# Substitutions in a minibinder against an OB-fold domain-containing protein

The target is an OB-fold domain-containing protein from Alphaproteobacteria.

Target sequence: MTEIRLPPDALLHLVTDRWTEPFWAAAREHRLTAARCAGCATYRMPPTPFCPRCHAQALDWPTLSGRGTLYSFTVVRRLAMAGAEAHLPYVPCVVTPDDAPDVRLISCLVGCTTDRIRIGMALHVGWHDRPDGITTHHFRPREPS

Starting minibinder: MSKMEEFLELAKETAKENPGDISDEEFEETAKELAEQFKKGTYRPSLDMTKKQEAAAALAYFFFAQ

This is the structural model for those sequences.
Amino acid sequence: MTEIRLPPDALLHLVTDRWTEPFWAAAREHRLTAARCAGCATYRMPPTPFCPRCHAQALDWPTLSGRGTLYSFTVVRRLAMAGAEAHLPYVPCVVTPDDAPDVRLISCLVGCTTDRIRIGMALHVGWHDRPDGITTHHFRPREPS
Amino acid sequence: MSKMEEFLELAKETAKENPGDISDEEFEETAKELAEQFKKGTYRPSLDMTKKQEAAAALAYFFFAQ
Repeated sequence: MTEIRLPPDALLHLVTDRWTEPFWAAAREHRLTAARCAGCATYRMPPTPFCPRCHAQALDWPTLSGRGTLYSFTVVRRLAMAGAEAHLPYVPCVVTPDDAPDVRLISCLVGCTTDRIRIGMALHVGWHDRPDGITTHHFRPREPS
Repeated sequence: MSKMEEFLELAKETAKENPGDISDEEFEETAKELAEQFKKGTYRPSLDMTKKQEAAAALAYFFFAQ
């Protein structure tokens, strides 16, 4: 069994633009959000300028509970950089937020060993506050209540 | 070695660890196509994508999201 590591900050090259800024602003407050069309409530993540259903541009960004379900994952065991061992293995994943099930959020999984990963496992959002002021999300197994 | 070639080598390794609803070869082809979409900024999730194809998207995101 191998403990899952957080990938290095360098792999998360965040390009903030007018369409994604609300997501990252909320992340700095440790709030998970998703773009929802203000006209028809269709989620579009990542946000695009126009709603695929009604073509409106306006978005709102409801705050999600932070609970999710593991939809898919892959285990990465190789990283071409110095000090790679501290960040391996890492696990890119896709999470379905429990209160926005049409959203497929790309994230990474931490907080367990690779042999414990199960499609459909219950997750909750965690946050990594980087020294440069960017906050990134990840997910970890949700403890039974 | 080009960045795409490095990615495809990684995709081959990870396909073996994600048995699923498509072949390893289909996983690699999907990963390449998604990588191109991420590089162009045209990636969009689809309800038609399988779990293994979604895993390929996450892999490409972490490799090409620049």

All structures and binding effects here are computed, not measured.

## E6Q, E17K and F62G

Binder E6 grazes target R78, E17 forms a salt bridge with target R77, and F62 rests against target P7, L12, Y90, P92, S107 and C108. In silico, these substitutions should lower affinity. No reliable complex emerges. Losing the aromatic ring or placing lysine beside arginine could each contribute. The starting design is kept.

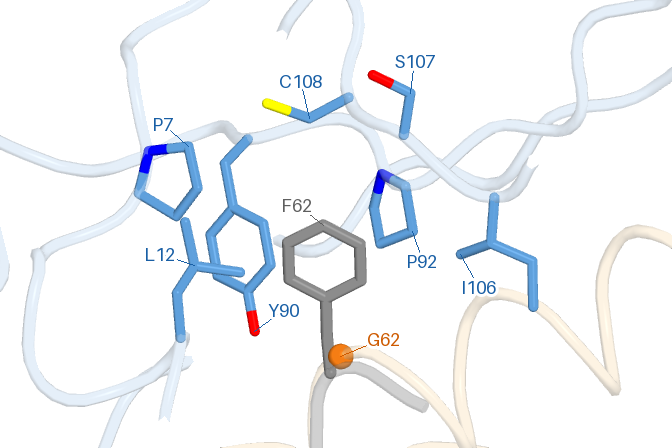
F62G overlaid on the earlier pose near target P7, L12, Y90 and P92, with the old side chain gray, the new one orange and target residues blue. Each close-up shows one of several predicted models, with close polar atoms joined by dashes; a bond that most other predictions lack is treated as absent in the text.

## E17N

Binder E17, in helix 1, pairs with target R77. Versus the starting design, the E17N variant is probably a much stronger binder. N17 lies against target F73, while binder N18 leaves target T74 to contact S72 and I119 and hydrogen-bond to the F73 backbone. The shorter, neutral amide may let this segment settle along the target strand, outweighing the salt bridges lost from binder E17 and E13. E17N is carried forward.

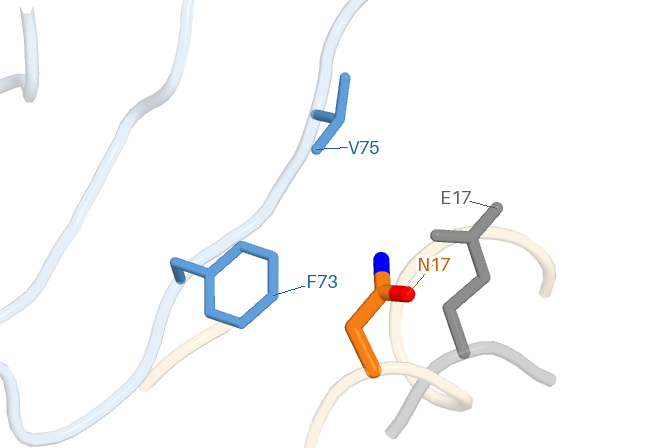
E17N near target F73 and V75, with the old binder overlaid on the new pose.

## A65S

Binder A65, near the C-terminus, contacts target H13 and hydrogen-bonds to it through the backbone. Predicted engagement by the A65S variant wanes sharply. S65 only brushes H13, and binder Y43 loses target I106. The added hydroxyl may disturb a close backbone approach. A65 stays.

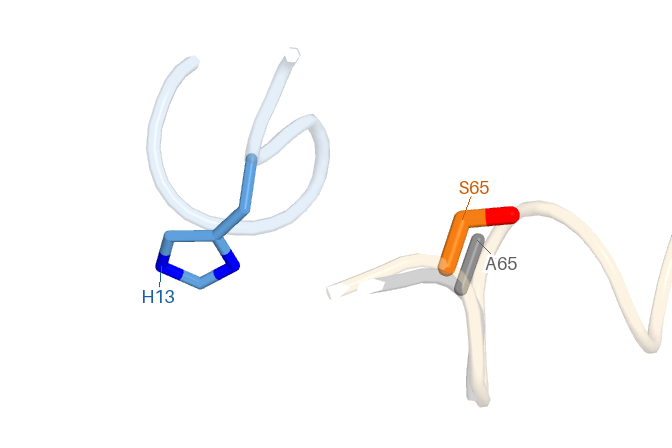
A65S beside target H13.

## E6W and A55S

Binder E6 skims target R78, and the backbone of A55, in helix 3, hydrogen-bonds to target S72. The computed consequence for complex formation is a loss. W6 reaches target V76, L79, A80 and the R78 backbone, and S55 bonds to S72. However, the pose shifts: binder F38 and Y43 leave target I106, and binder R44 leaves target T48. The new contacts apparently fail to compensate, and neither substitution is kept.

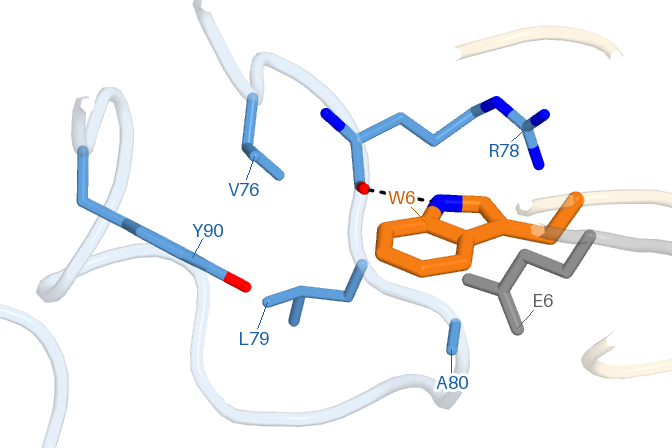
E6W among target V76, R78, L79 and A80.

## K51P

Binder K51, early in helix 3, contacts target Y71 and I119 and hydrogen-bonds to the Y71 backbone. Should K51P be adopted, the target is expected to be held far more weakly. P51 makes only glancing contact with target Y71 and S72, and the salt bridge from binder E54 to target R104 disappears. In this background, proline seems unable to replace the lysine's contacts, so K51 stays.

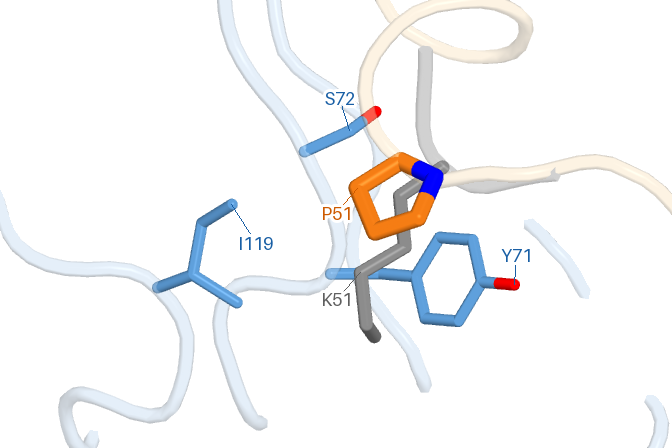
K51P near target Y71, S72 and I119.

## L10I, E54R and F62L

Binder L10 touches target V76, E54 contacts target Y71 and pairs with R104, and F62 occupies the largely nonpolar patch around target P7, L12, Y90 and P92. In silico, these substitutions should greatly lower affinity. The model finds no dependable pose. R54 might repel R104, and leucine might underfill the patch. All are discarded.

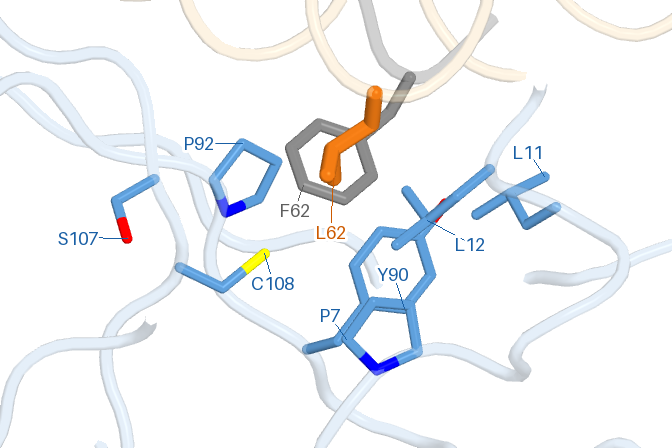
F62L near target P7, L12, Y90 and P92.

## N18R, Y61F and A65L

Binder N18 hydrogen-bonds to the target F73 backbone, Y61 contacts target I106 and bonds to the H13 backbone, and A65 also meets H13. Versus the best design so far, this variant is probably a much weaker binder. Its placement is uncertain. Added bulk at 18 or 65, or the missing hydroxyl at 61, could be responsible. None is retained.

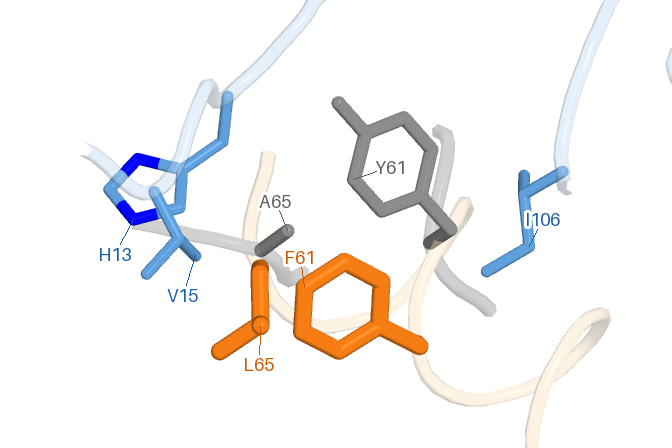
Y61F and A65L near target H13, V15 and I106.

## P45S, K51E and F62I

Binder P45 rests on target M45 and P46, K51 on target Y71 and I119, and F62 on the patch around target P92. Modelled engagement falls steeply, with no well-defined complex. Each substitution plausibly gives up nonpolar contact, but their effects cannot be separated. The set is dropped.

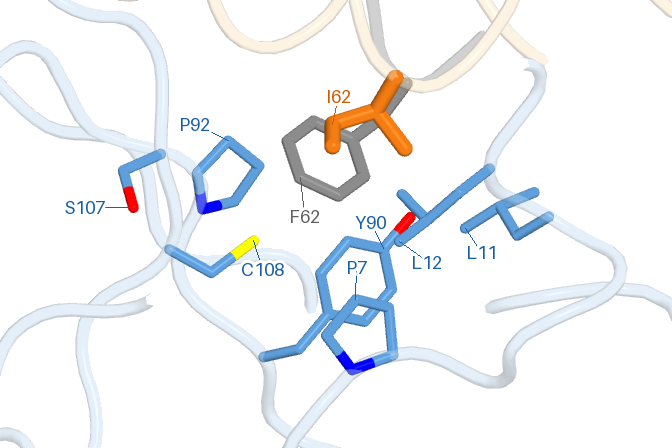
F62I near target P7, L12, Y90 and P92.

## T14Q, K51P and F62Y

Binder T14 touches target T74 and hydrogen-bonds to the V75 backbone, K51 meets target Y71 and I119, and F62 covers the patch around target P92. The predicted effect on complex formation is a large loss. Q14 bonds to target T74 and V75, P51 touches Y71, and Y62 bonds to the S107 and C108 backbones. Yet binder N17 and N18 lose their contacts with target F73, undoing the arrangement that came with E17N, which may explain the decline. The variant is set aside.

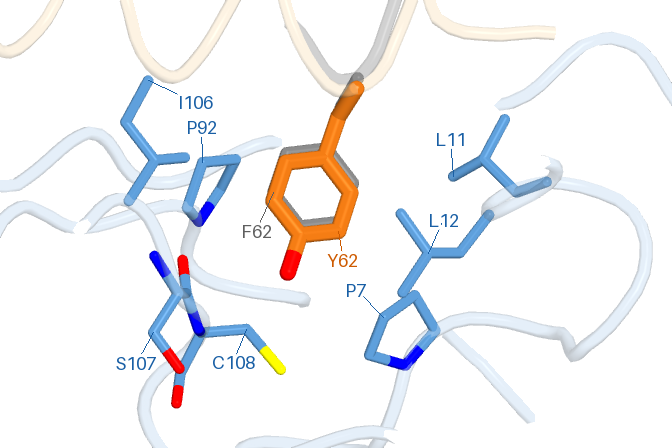
F62Y near target P7, L12, S107 and C108.

## T14Y

Binder T14, in helix 1, sits against target T74 and the V75 backbone. Should T14Y be adopted, the predicted hold on the target is far weaker. No credible pose is found, perhaps because the ring is too large for this approach to the strand. T14 stays.

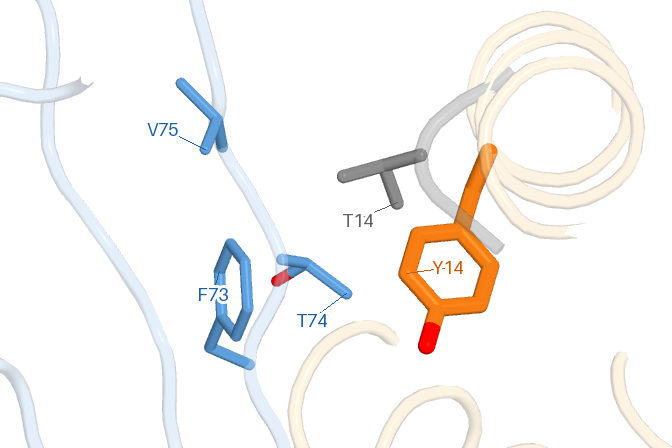
T14Y overlaid on the earlier pose near target F73, T74 and V75.

## A55H

The backbone of binder A55 hydrogen-bonds to target S72. In silico, A55H should lower affinity substantially. The complex is no longer reliably modelled, likely because an imidazole ring crowds the place where helix 3 meets the strand. A55 stays.

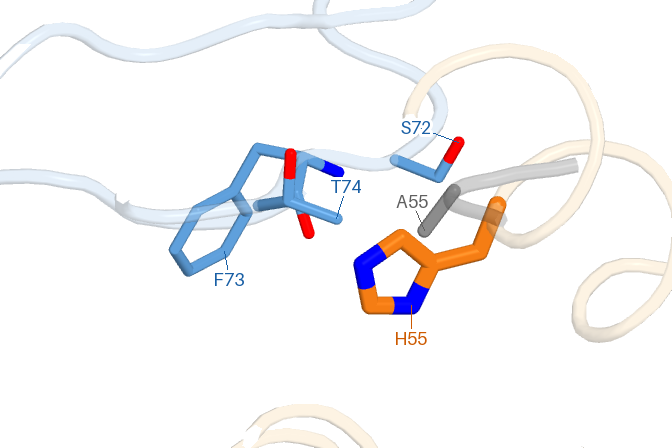
A55H overlaid on the earlier pose near target S72, F73 and T74.

## T14N and A65G

Binder T14 contacts target T74 and V75, and A65 contacts target H13. Versus the best design so far, this variant is probably the stronger binder. N14 keeps the bond to the V75 backbone and adds packing there, while G65 keeps the backbone bond to H13. Binder A55 gains a backbone bond to target T74, although binder K51 loses its bond to target Y71, and binder L10 and Y43 lose contacts. A closer fit along the strand may be the reason, but neither substitution can be credited alone. Both are carried forward.

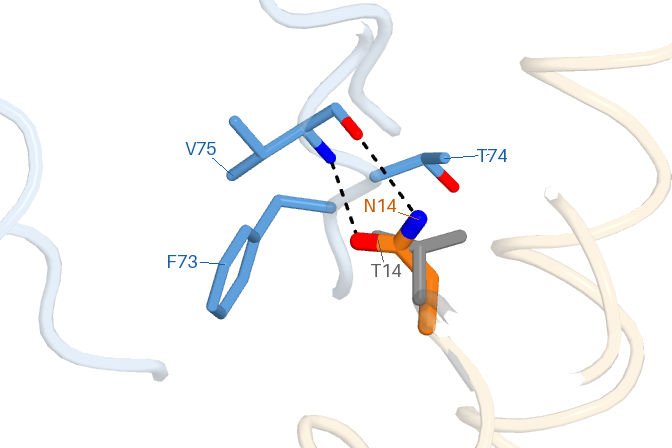
T14N beside target F73, T74 and V75.

## E6Q, E9K and A57M

Binder E6 brushes target R78, E9 forms a salt bridge with it, and A57 lightly touches target I106. Computed engagement weakens greatly, and the pose is unresolved. Removing negative charge and adding lysine near R78 may be unfavorable, as may the bulk of M57. None is adopted.

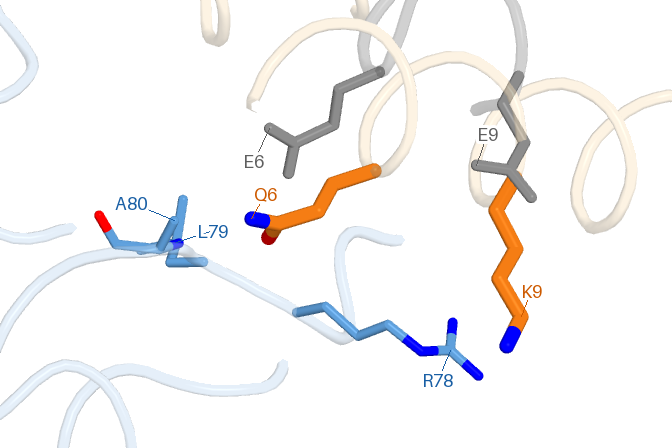
E6Q and E9K near target R78, L79 and A80.

## S46D, K51P and F62Y

Binder S46, in a loop, has no persistent target contact, K51 touches target Y71 and I119, and F62 meets target P7, L11, L12, Y90, P92 and S107. The predicted consequence for complex formation is a gain. D46 lies at the edge of target R104, P51 rests on Y71, and Y62 keeps the phenylalanine's contacts. Binder Y43 regains target I106, M49 forms a backbone bond to target Y71, and Y61 reaches target L12.

K51P and F62Y both appeared in earlier predicted losses, so context evidently matters. D46 may attract R104, and K51 may be easier to replace now that its bond to Y71 is already gone. All three are carried forward.

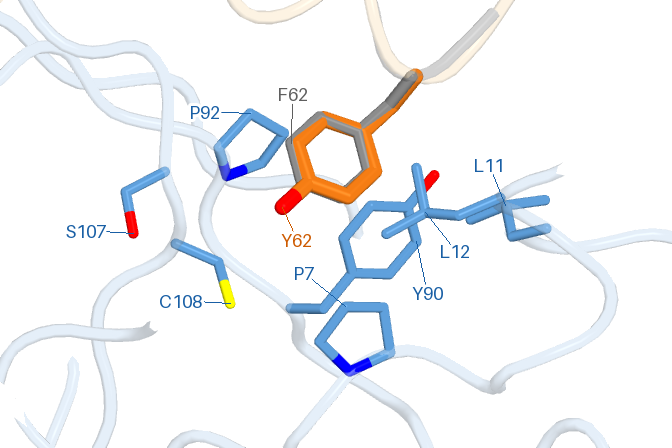
F62Y among target P7, L11, L12, Y90 and P92.

## P19V, P51W and Y62W

Binder P19 grazes target I119, P51 touches target Y71, and Y62 fills the patch around target P92. Should these substitutions be adopted, the target is expected to be held much more weakly. No trustworthy pose remains. The tryptophans may be too bulky, or losing the prolines may loosen the backbone. All are rejected.

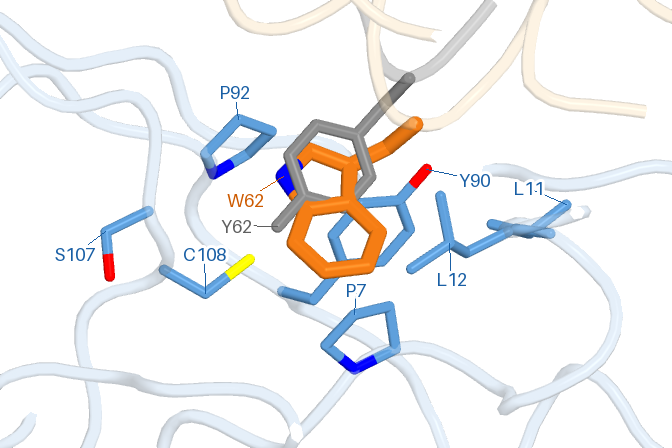
Y62W near target P7, L12, Y90 and P92.

## P45W, Y61F and Y62F

Binder P45 contacts target P46, Y61 contacts target L12 and I106, and Y62 lies in the patch around target P92. In silico, this combination should markedly lower affinity. W45 and F62 now reach target I106, and F61 loses L12. Binder F38 and Y43 leave I106, and binder L47 leaves target D102. W45 may displace its neighbors, though the missing hydroxyls could also matter. None is kept.

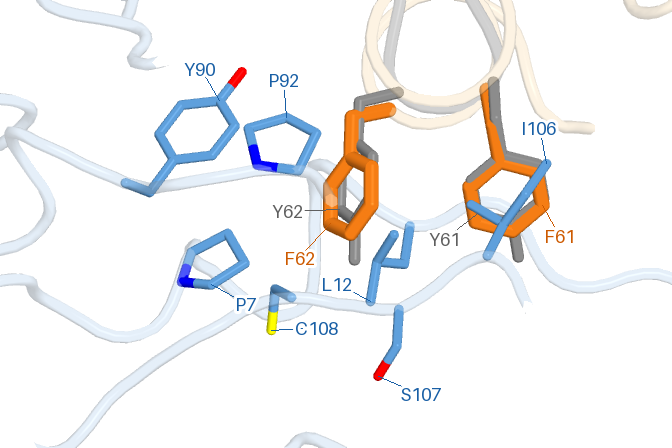
Y62F and Y61F near target L12, P92 and I106.

## A57Y, A58F and Q66N

Binder A57 skims target I106, A58 fits against target P92 and C93, and Q66 touches target H13. Versus the best design so far, this variant is probably a far weaker binder. It has no dependable pose, possibly because the added rings push helix 3 away from the target. The substitutions are discarded.

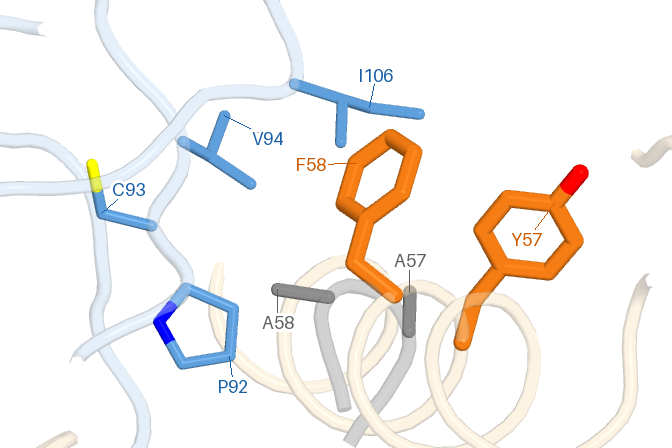
A58F and A57Y near target P92, C93, V94 and I106.

## Final design

The best design carries T14N, E17N, S46D, K51P, F62Y and A65G. It has a confidently modelled interface and is predicted to bind far better than the starting design.

Final sequence: MSKMEEFLELAKENAKNNPGDISDEEFEETAKELAEQFKKGTYRPDLDMTPKQEAAAALAYYFFGQ

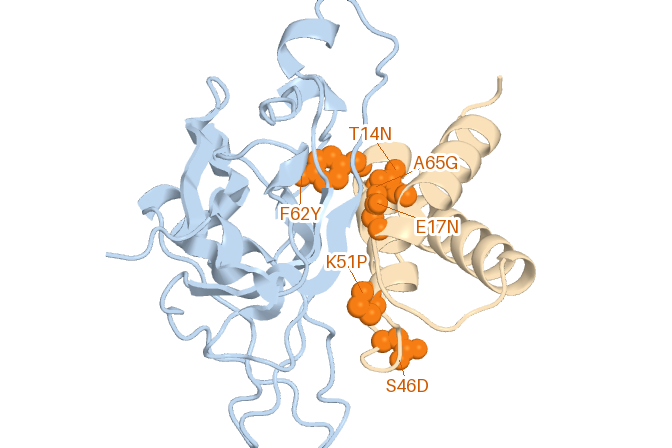
The final complex, with the target pale blue, the binder pale orange and side chains that differ from the start as orange spheres.

## What the predictions favor

Along the target strand from Y71 to V75, the predictions favor compact polar side chains and backbone hydrogen bonds, supplied by binder N14, N17, N18 and A55. Only E17N is shown to help on its own. Binder helix 3 appears to need small residues at 55 and 58, and phenylalanine or tyrosine at 62 for the patch around target P7, L12, Y90 and P92. Binder F38, Y43 and Y61 cover target I106, while binder E54 and the backbones of L47 and M49 engage target R104. Alanine or glycine suits binder position 65, beside target H13.

The predictions disfavor a bulky ring at binder position 14 or 55, serine at 65, and proline at 51 without the accompanying substitutions. More tentatively, since these changes come only in combination, they argue against positive charge facing target R77, R78 or R104, enlarging binder residue 57 or 58, and putting glycine, an aliphatic residue or tryptophan at 62.